# Reading the interface between a minibinder and a nucleotidyltransferase

The starting design is a helical minibinder of 67 residues, and the modelling finds no reliable place for it on its target, a nucleotidyltransferase family protein from Acidobacteriota. Every structure and binding outcome described here is computed, not measured.

Target sequence: MSSLLAEFVNFTETLNRETIDYAICGGWAMAIHGLPRATVDIDLLILTEDLNEVWNIAQNLGYDVEGLPLHFHNGAIEIRRISKIDKESKRLFTLDFLLVTEPLEEVWKNRELIEWEDGKTWTVSREGLIRLKTISGREQDLLDIKKLREVENES

Starting binder sequence: GPSKRSLMIMLLENHFKLVDQTSQASRYYAALGNSGENQAKMRRAEAEIAAVYVPRVRKLPRQIRAQ

Here is the predicted structure of the unmutated complex.
Amino acid sequence: MSSLLAEFVNFTETLNRETIDYAICGGWAMAIHGLPRATVDIDLLILTEDLNEVWNIAQNLGYDVEGLPLHFHNGAIEIRRISKIDKESKRLFTLDFLLVTEPLEEVWKNRELIEWEDGKTWTVSREGLIRLKTISGREQDLLDIKKLREVENES
Amino acid sequence: GPSKRSLMIMLLENHFKLVDQTSQASRYYAALGNSGENQAKMRRAEAEIAAVYVPRVRKLPRQIRAQ
Repeated sequence: MSSLLAEFVNFTETLNRETIDYAICGGWAMAIHGLPRATVDIDLLILTEDLNEVWNIAQNLGYDVEGLPLHFHNGAIEIRRISKIDKESKRLFTLDFLLVTEPLEEVWKNRELIEWEDGKTWTVSREGLIRLKTISGREQDLLDIKKLREVENES
Repeated sequence: GPSKRSLMIMLLENHFKLVDQTSQASRYYAALGNSGENQAKMRRAEAEIAAVYVPRVRKLPRQIRAQ
């Protein structure tokens, strides 16, 4: 049986083995920074020039439901989405690739490595999450920014 | 004490449980229909699930940094 955790680990470890740079963002990065919430999507920031290789990796792992490219905020946010429906569990697993466009270059530059004995995961920094949510600017994003700043003050 | 790997795995596992159980509750109540009563029951279930897992995840980044 495939779980969302198993999908997360398998995909990020595959990127690590293929030496593809990335950074976890969105809900999983929120959880890494101490603000978990329920989300089924796995969101990753990747370089635009790596998209074709990342896409092929996802397809080889069974992701075959392709979403249309999405553009927001005059192209400041470009998202490519691909999903997998697990035939046994009927669960939908979705990978969202945020492409590193010019407004996101600082977020990319400041990504953080979380490294342990035999593994690693790259994630956007807390400030990177704030920047991404500032660009999006939705009401929920503004609430998330406030919470992210509150966690900082608690440390 | 626990290694950085163990703490990160615990964080990811607890986050997965939050997501998985919340998704299961959402699907269950969606199947019962879109009434206000069913929506209220769904929100209560989601709050109960969050009460278990959010505190566990919230404290782990500090422990990870201490390693």

Each variant is made from the working design, meaning the best one so far, and is compared with it. Substitutions always refer to the binder.

## V19N + P61W

V19 lies in the binder's first helix and P61 in its second. Without a settled pose, neither has contacts to describe. What happens when they become asparagine and tryptophan?

Prediction: The pair is predicted to strengthen binding and is carried forward. N19 rests against target T39 and hydrogen bonds to its backbone, while W61 lies against target H33, G34 and V151. Replacing proline may also steady the second helix, though the two contributions cannot be separated.

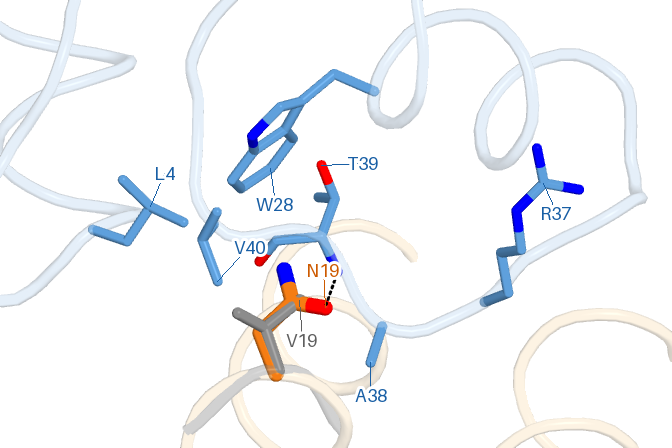
V19N, with the old side chain in gray, the new one in orange, and target residues including L4, A38 and T39 in blue. Each close-up shows one of several predicted models, with close polar atoms joined by dashes; a bond that most other predictions lack is treated as absent in the text.

## S23D

Binder S23, in the first helix, makes no consistent contact with the target. How does a negatively charged aspartate fare there?

Prediction: Binding is predicted to weaken, so serine stays. The variant cannot be placed reliably on the target, which leaves no contacts to explain the result.

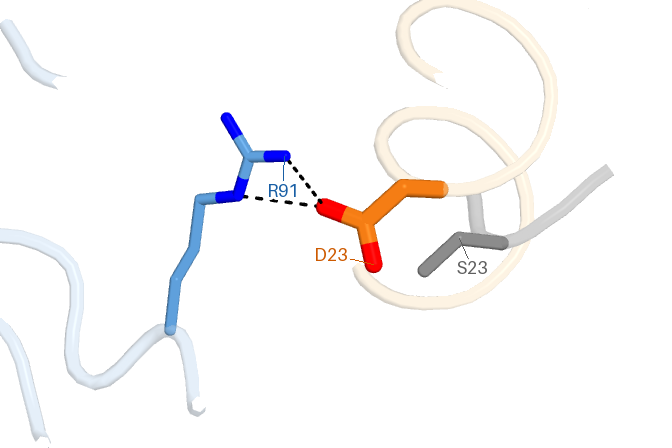
S23D beside target R91.

## F16D

In the first helix, binder F16 leans on target S3, L4 and L5. What follows from exchanging its aromatic ring for a small acidic group?

Prediction: This substitution is predicted to strengthen binding greatly, and it joins the working design. D16 still touches target L5 and now hydrogen bonds to its backbone. That residue lies near the start of a target helix, where backbone NH groups often lack partners, so a carboxylate probably suits the spot better than a ring.

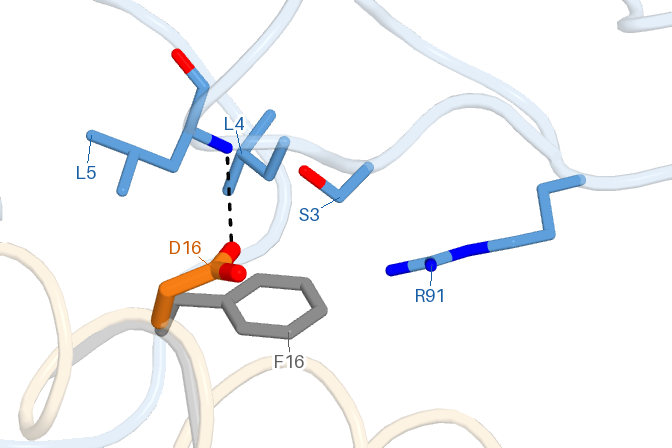
F16D with target S3, L4, L5 and R91.

## I9K + S23D

Binder I9 sits against target W116, and S23, farther along the first helix, now grazes target R91. What does placing a charge at each position do?

Prediction: Together they are predicted to strengthen binding, and both are kept. K9 retains the W116 contact and forms salt bridges with target E117 and D118. D23 pairs with target R91, and binder S6 gains a hydrogen bond to target E117. Complementary charges are a plausible reason. S23D alone was unfavorable before F16D, however, so either its setting matters or K9 outweighs its cost.

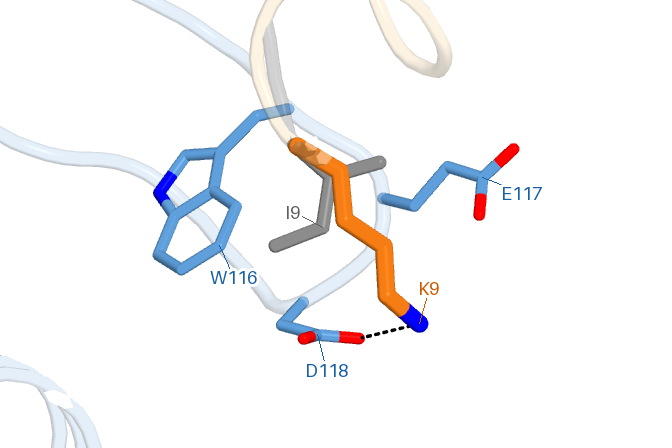
I9K alongside target W116, E117 and D118.

## R62K

Binder R62, in the second helix, only brushes target E154. Does it matter which positive side chain sits here?

Prediction: Modelled binding stays about the same, and arginine is retained. K62 is just as marginal a partner for E154, suggesting a position at the edge of the interface.

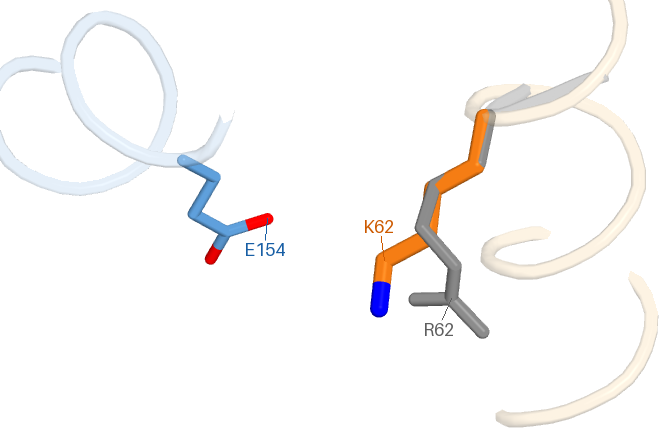
R62K near target E154.

## H15M + R62L

Binder H15, in the first helix, nestles against target W28 and A31, while R62 skims target E154. What if both become nonpolar?

Prediction: Little change in binding is expected, and neither is adopted. M15 keeps both neighbors and adds target P36, while L62 hardly reaches E154. Among other shifts, binder W61 moves its hydrogen bond from the backbone of target H33 to that of I32. Methionine seems able to fill histidine's space.

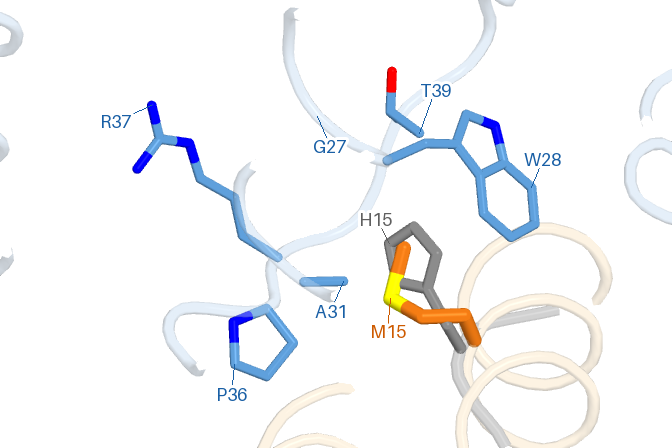
H15M among target residues including W28, A31 and P36.

## D20V + V57A

Binder D20 forms a salt bridge from the first helix to target R91, and V57 in the second touches target P36. What comes of removing the charge and trimming the valine?

Prediction: Binding is predicted to hold level, so the working design stands. V20 has no lasting target contact, but A57 still reaches P36. The lost bridge appears dispensable, perhaps because binder D23 also serves R91.

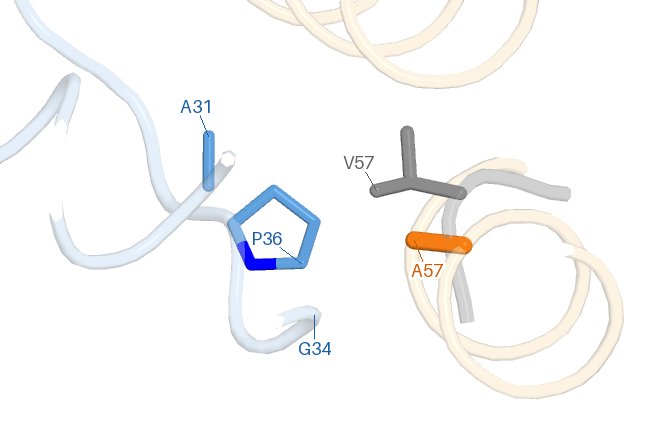
V57A with target A31, G34 and P36.

## R5K

Early in the first helix, binder R5 lies along target E115 and W116, forms a salt bridge with E115, and shares a backbone-to-backbone hydrogen bond with target E117. How does lysine compare?

Prediction: The two are about equal in computed binding, and R5 remains. K5 loses the salt bridge but touches all three residues and keeps the backbone bond, so that bridge probably adds little.

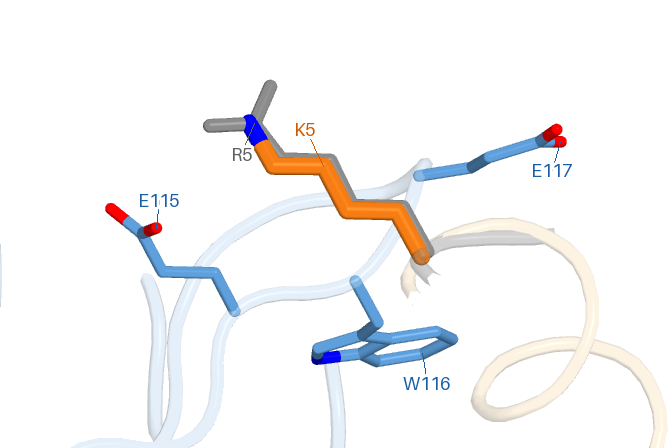
R5K beside target E115, W116 and E117.

## R5K + D23L

Binder R5 and D23 form salt bridges with target E115 and R91, respectively. What happens when lysine at position 5 is combined with leucine at 23?

Prediction: No appreciable change in binding is predicted, and the pair is set aside. K5 behaves as before, L23 rests against R91, and binder R27 gains a hydrogen bond to the backbone of target K90. These contacts may offset the lost charge pairing.

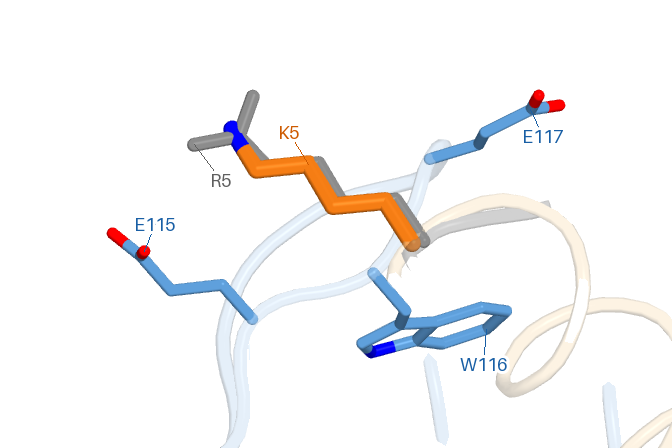
R5K, from the paired variant, with target E115, W116 and E117.

## D16W

Binder D16 touches target L5 and hydrogen bonds to its backbone. What does a large tryptophan do in its place?

Prediction: It is predicted to weaken binding, so aspartate stays. W16 covers target S3, L4 and L5, as phenylalanine did, without the backbone hydrogen bond. Both aromatic residues trail aspartate, which supports the idea that this site prefers a small hydrogen bond acceptor to broad nonpolar coverage.

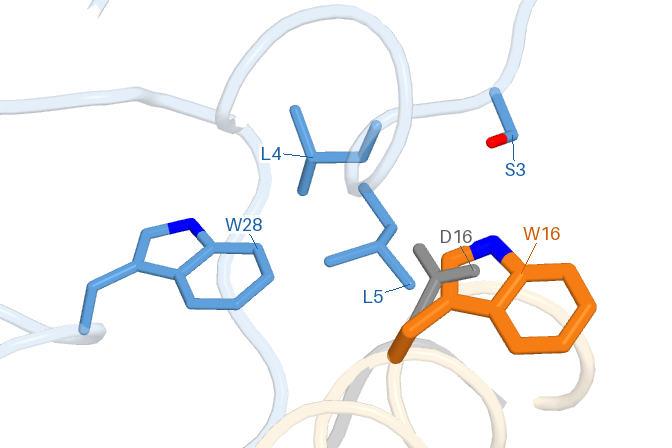
D16W with target S3, L4, L5 and W28.

## R5I

Binder R5 meets target E115 and W116 and bonds to target E117 through the backbone. How does an uncharged, branched isoleucine fare?

Prediction: Expected binding is essentially unchanged, and arginine is kept. I5 gives up E115 but contacts W116 and E117. The backbone bond survives, and positive charge appears optional here.

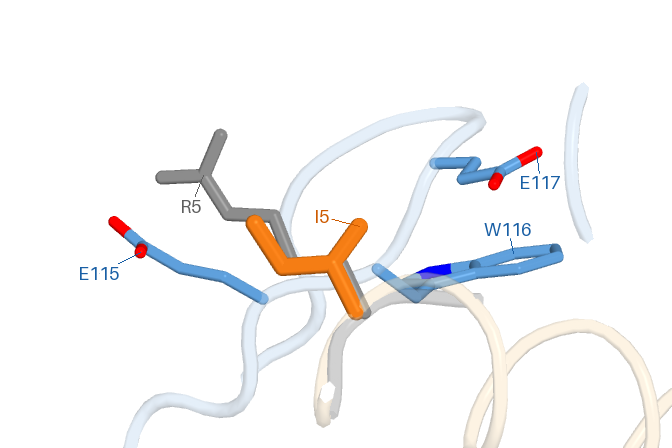
R5I next to target E115, W116 and E117.

## N19H + R58N

Binder N19 touches target L4 and T39 and bonds to the T39 backbone. R58, in the second helix, bonds to the backbone of target G34, lies on P36 and pairs with E154. What is the effect of histidine and asparagine, respectively?

Prediction: The combination is predicted to weaken binding and is dropped. Both backbone bonds persist, but H19 packs against target L4 and V40, and N58 loses P36 and E154. Binder R65 also loses its bond to the E154 backbone and approaches the like-charged target R126. The shorter reach at position 58 may be responsible, but neither substitution is tested alone.

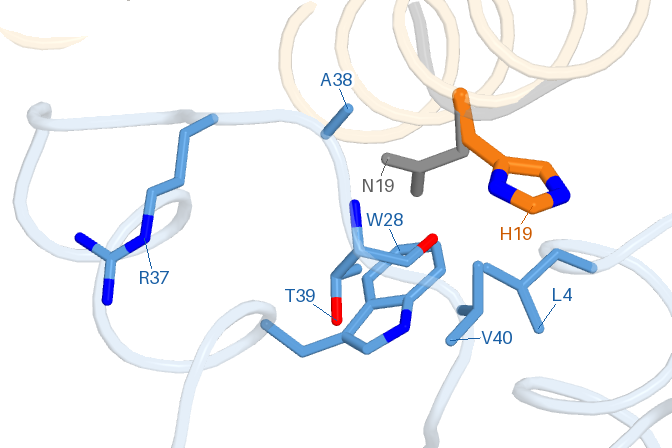
N19H among target residues including L4, T39 and V40.

## L18F + D23E

In the first helix, binder L18 lies across target P36, R37 and A38, and D23 pairs with target R91. What if each grows while keeping its general character?

Prediction: Binding is modelled as roughly equal, and neither is carried forward. F18 meets the same loop residues, and E23 keeps the salt bridge while leaning on R91. Both sites seem to have room to spare.

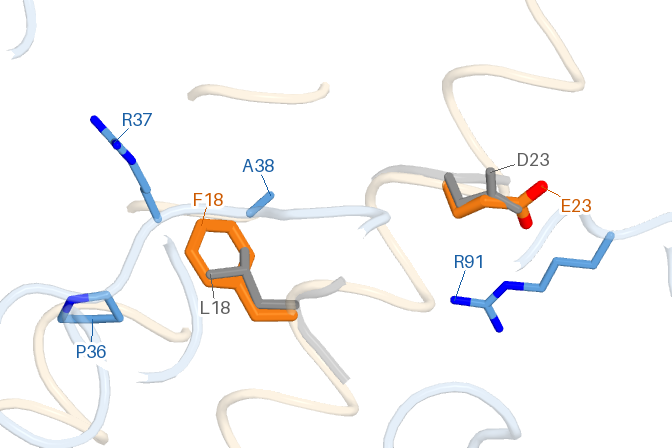
L18F + D23E with target P36, R37, A38 and R91.

## H15D + W61S

Binder H15 contacts target W28 and A31. W61 lies against target H33, G34 and V151 and bonds to the H33 backbone. How do smaller polar residues perform at these positions?

Prediction: This pair is predicted to weaken binding greatly and is rejected. The binder no longer has a dependable pose. Aspartate probably fits poorly against nonpolar neighbors, and serine cannot cover tryptophan's surface, but either change or both could be the cause.

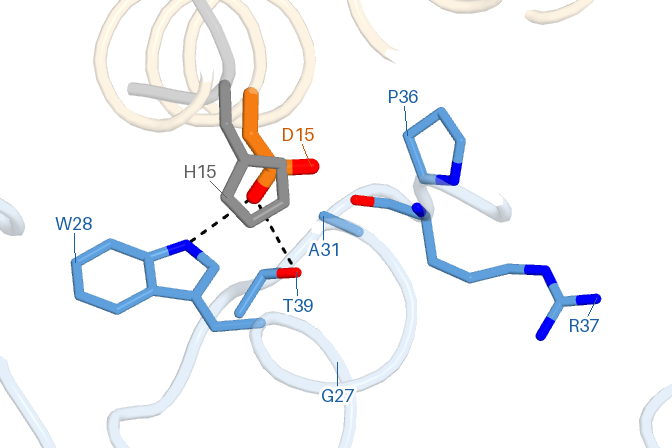
H15D with target residues including W28, A31 and P36.

## R5V + D20E

Binder R5 pairs with target E115, and D20 with target R91. What results from valine at the first site and a longer acid at the second?

Prediction: Computed binding hardly moves, leaving the working design in place. V5 contacts target E115, W116 and E117 and preserves the backbone bond. E20 touches R91 without a salt bridge, again suggesting that neither charge pair is essential.

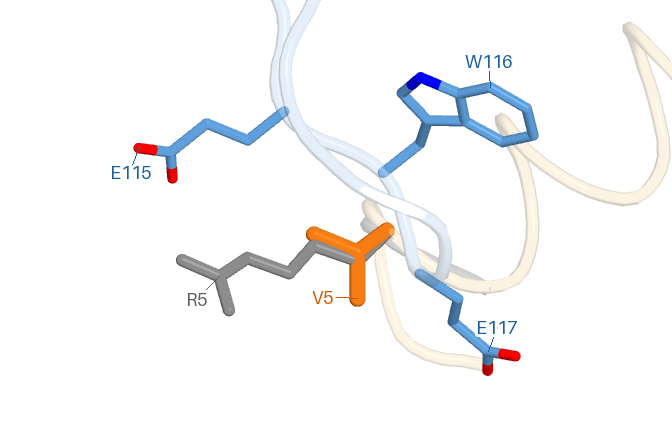
R5V alongside target E115, W116 and E117.

## S6T

Binder S6, in the first helix, touches target E117 and hydrogen bonds to it. Does threonine's extra methyl group make a difference?

Prediction: Binding is predicted to stay much the same, and serine remains. T6 keeps both interactions, presumably because it also carries a hydroxyl. Binder R5 loses its backbone bond to E117 at no evident cost.

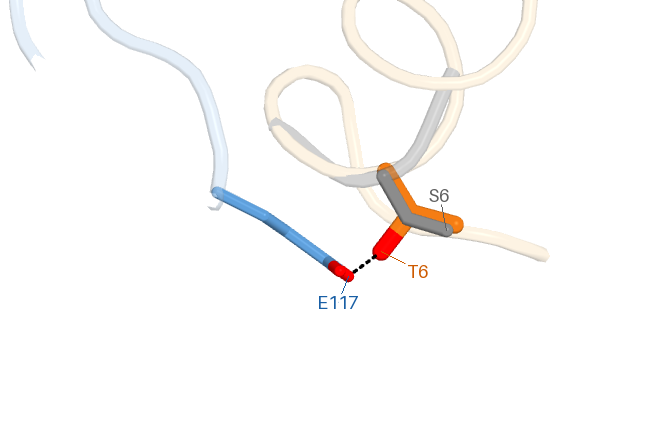
S6T beside target E117.

## K9H

Binder K9 rests on target W116 and forms salt bridges with target E117 and D118. What happens with a shorter, mostly neutral histidine?

Prediction: The variant is expected to bind about equally well, and lysine is retained. H9 touches W116 and E117 without either salt bridge, and binder R5 loses its own bridge and backbone bond. The contacts do not explain why these losses cost so little.

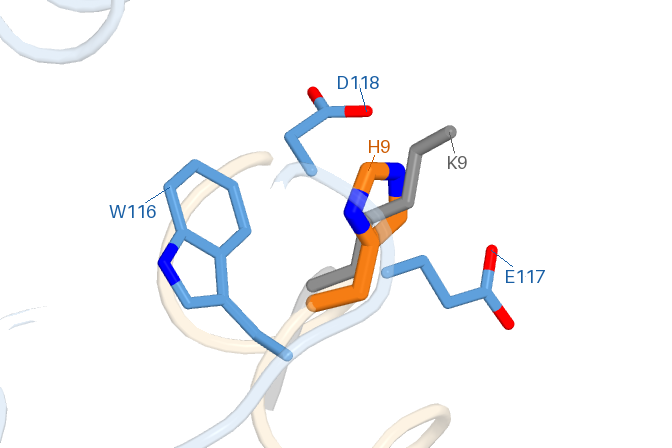
K9H with target W116, E117 and D118.

## The overall best design and what the target wants

The best design carries I9K + F16D + V19N + S23D + P61W, which together are predicted to strengthen binding greatly relative to the start, with a confidently modelled interface.

Final binder sequence: GPSKRSLMKMLLENHDKLNDQTDQASRYYAALGNSGENQAKMRRAEAEIAAVYVPRVRKLWRQIRAQ

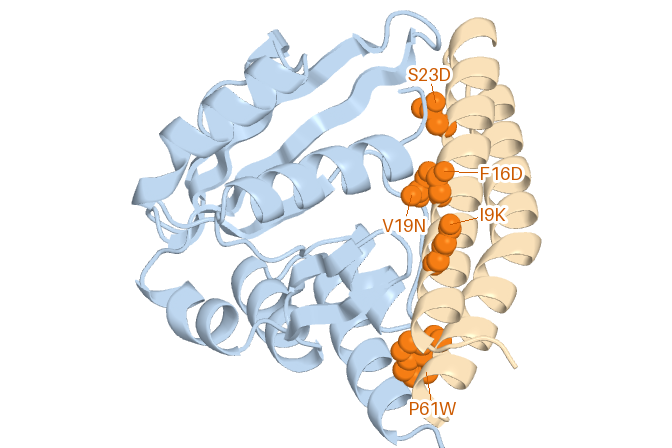
The whole final complex, with the target in pale blue, the binder in pale orange, and side chains that differ from the start as orange spheres.

The predictions most clearly favor aspartate at binder position 16, where it can accept a hydrogen bond from the backbone of target L5. They also favor asparagine at 19 for the backbone of target T39, a long, positive arginine at 58 for target G34, P36 and E154, and tryptophan at 61 against target H33, G34 and V151. Histidine or methionine suits position 15 beside target W28 and A31, and leucine or phenylalanine suits 18 over the target loop from P36 to A38. Apart from position 16, these preferences rest on paired substitutions.

The surrounding charged contacts are more forgiving. Binder K9 and D23 are favored as a pair, yet variants lacking salt bridges at 5, 9, 20 or 23 keep similar predicted binding, and position 62 tolerates both replacements tried.

The predictions argue against aromatic residues at 16, histidine at 19 combined with asparagine at 58, and especially an acid at 15 combined with a small side chain at 61. Overall, they favor a binder that hydrogen bonds to the target's exposed backbone while keeping the nearby nonpolar surface covered.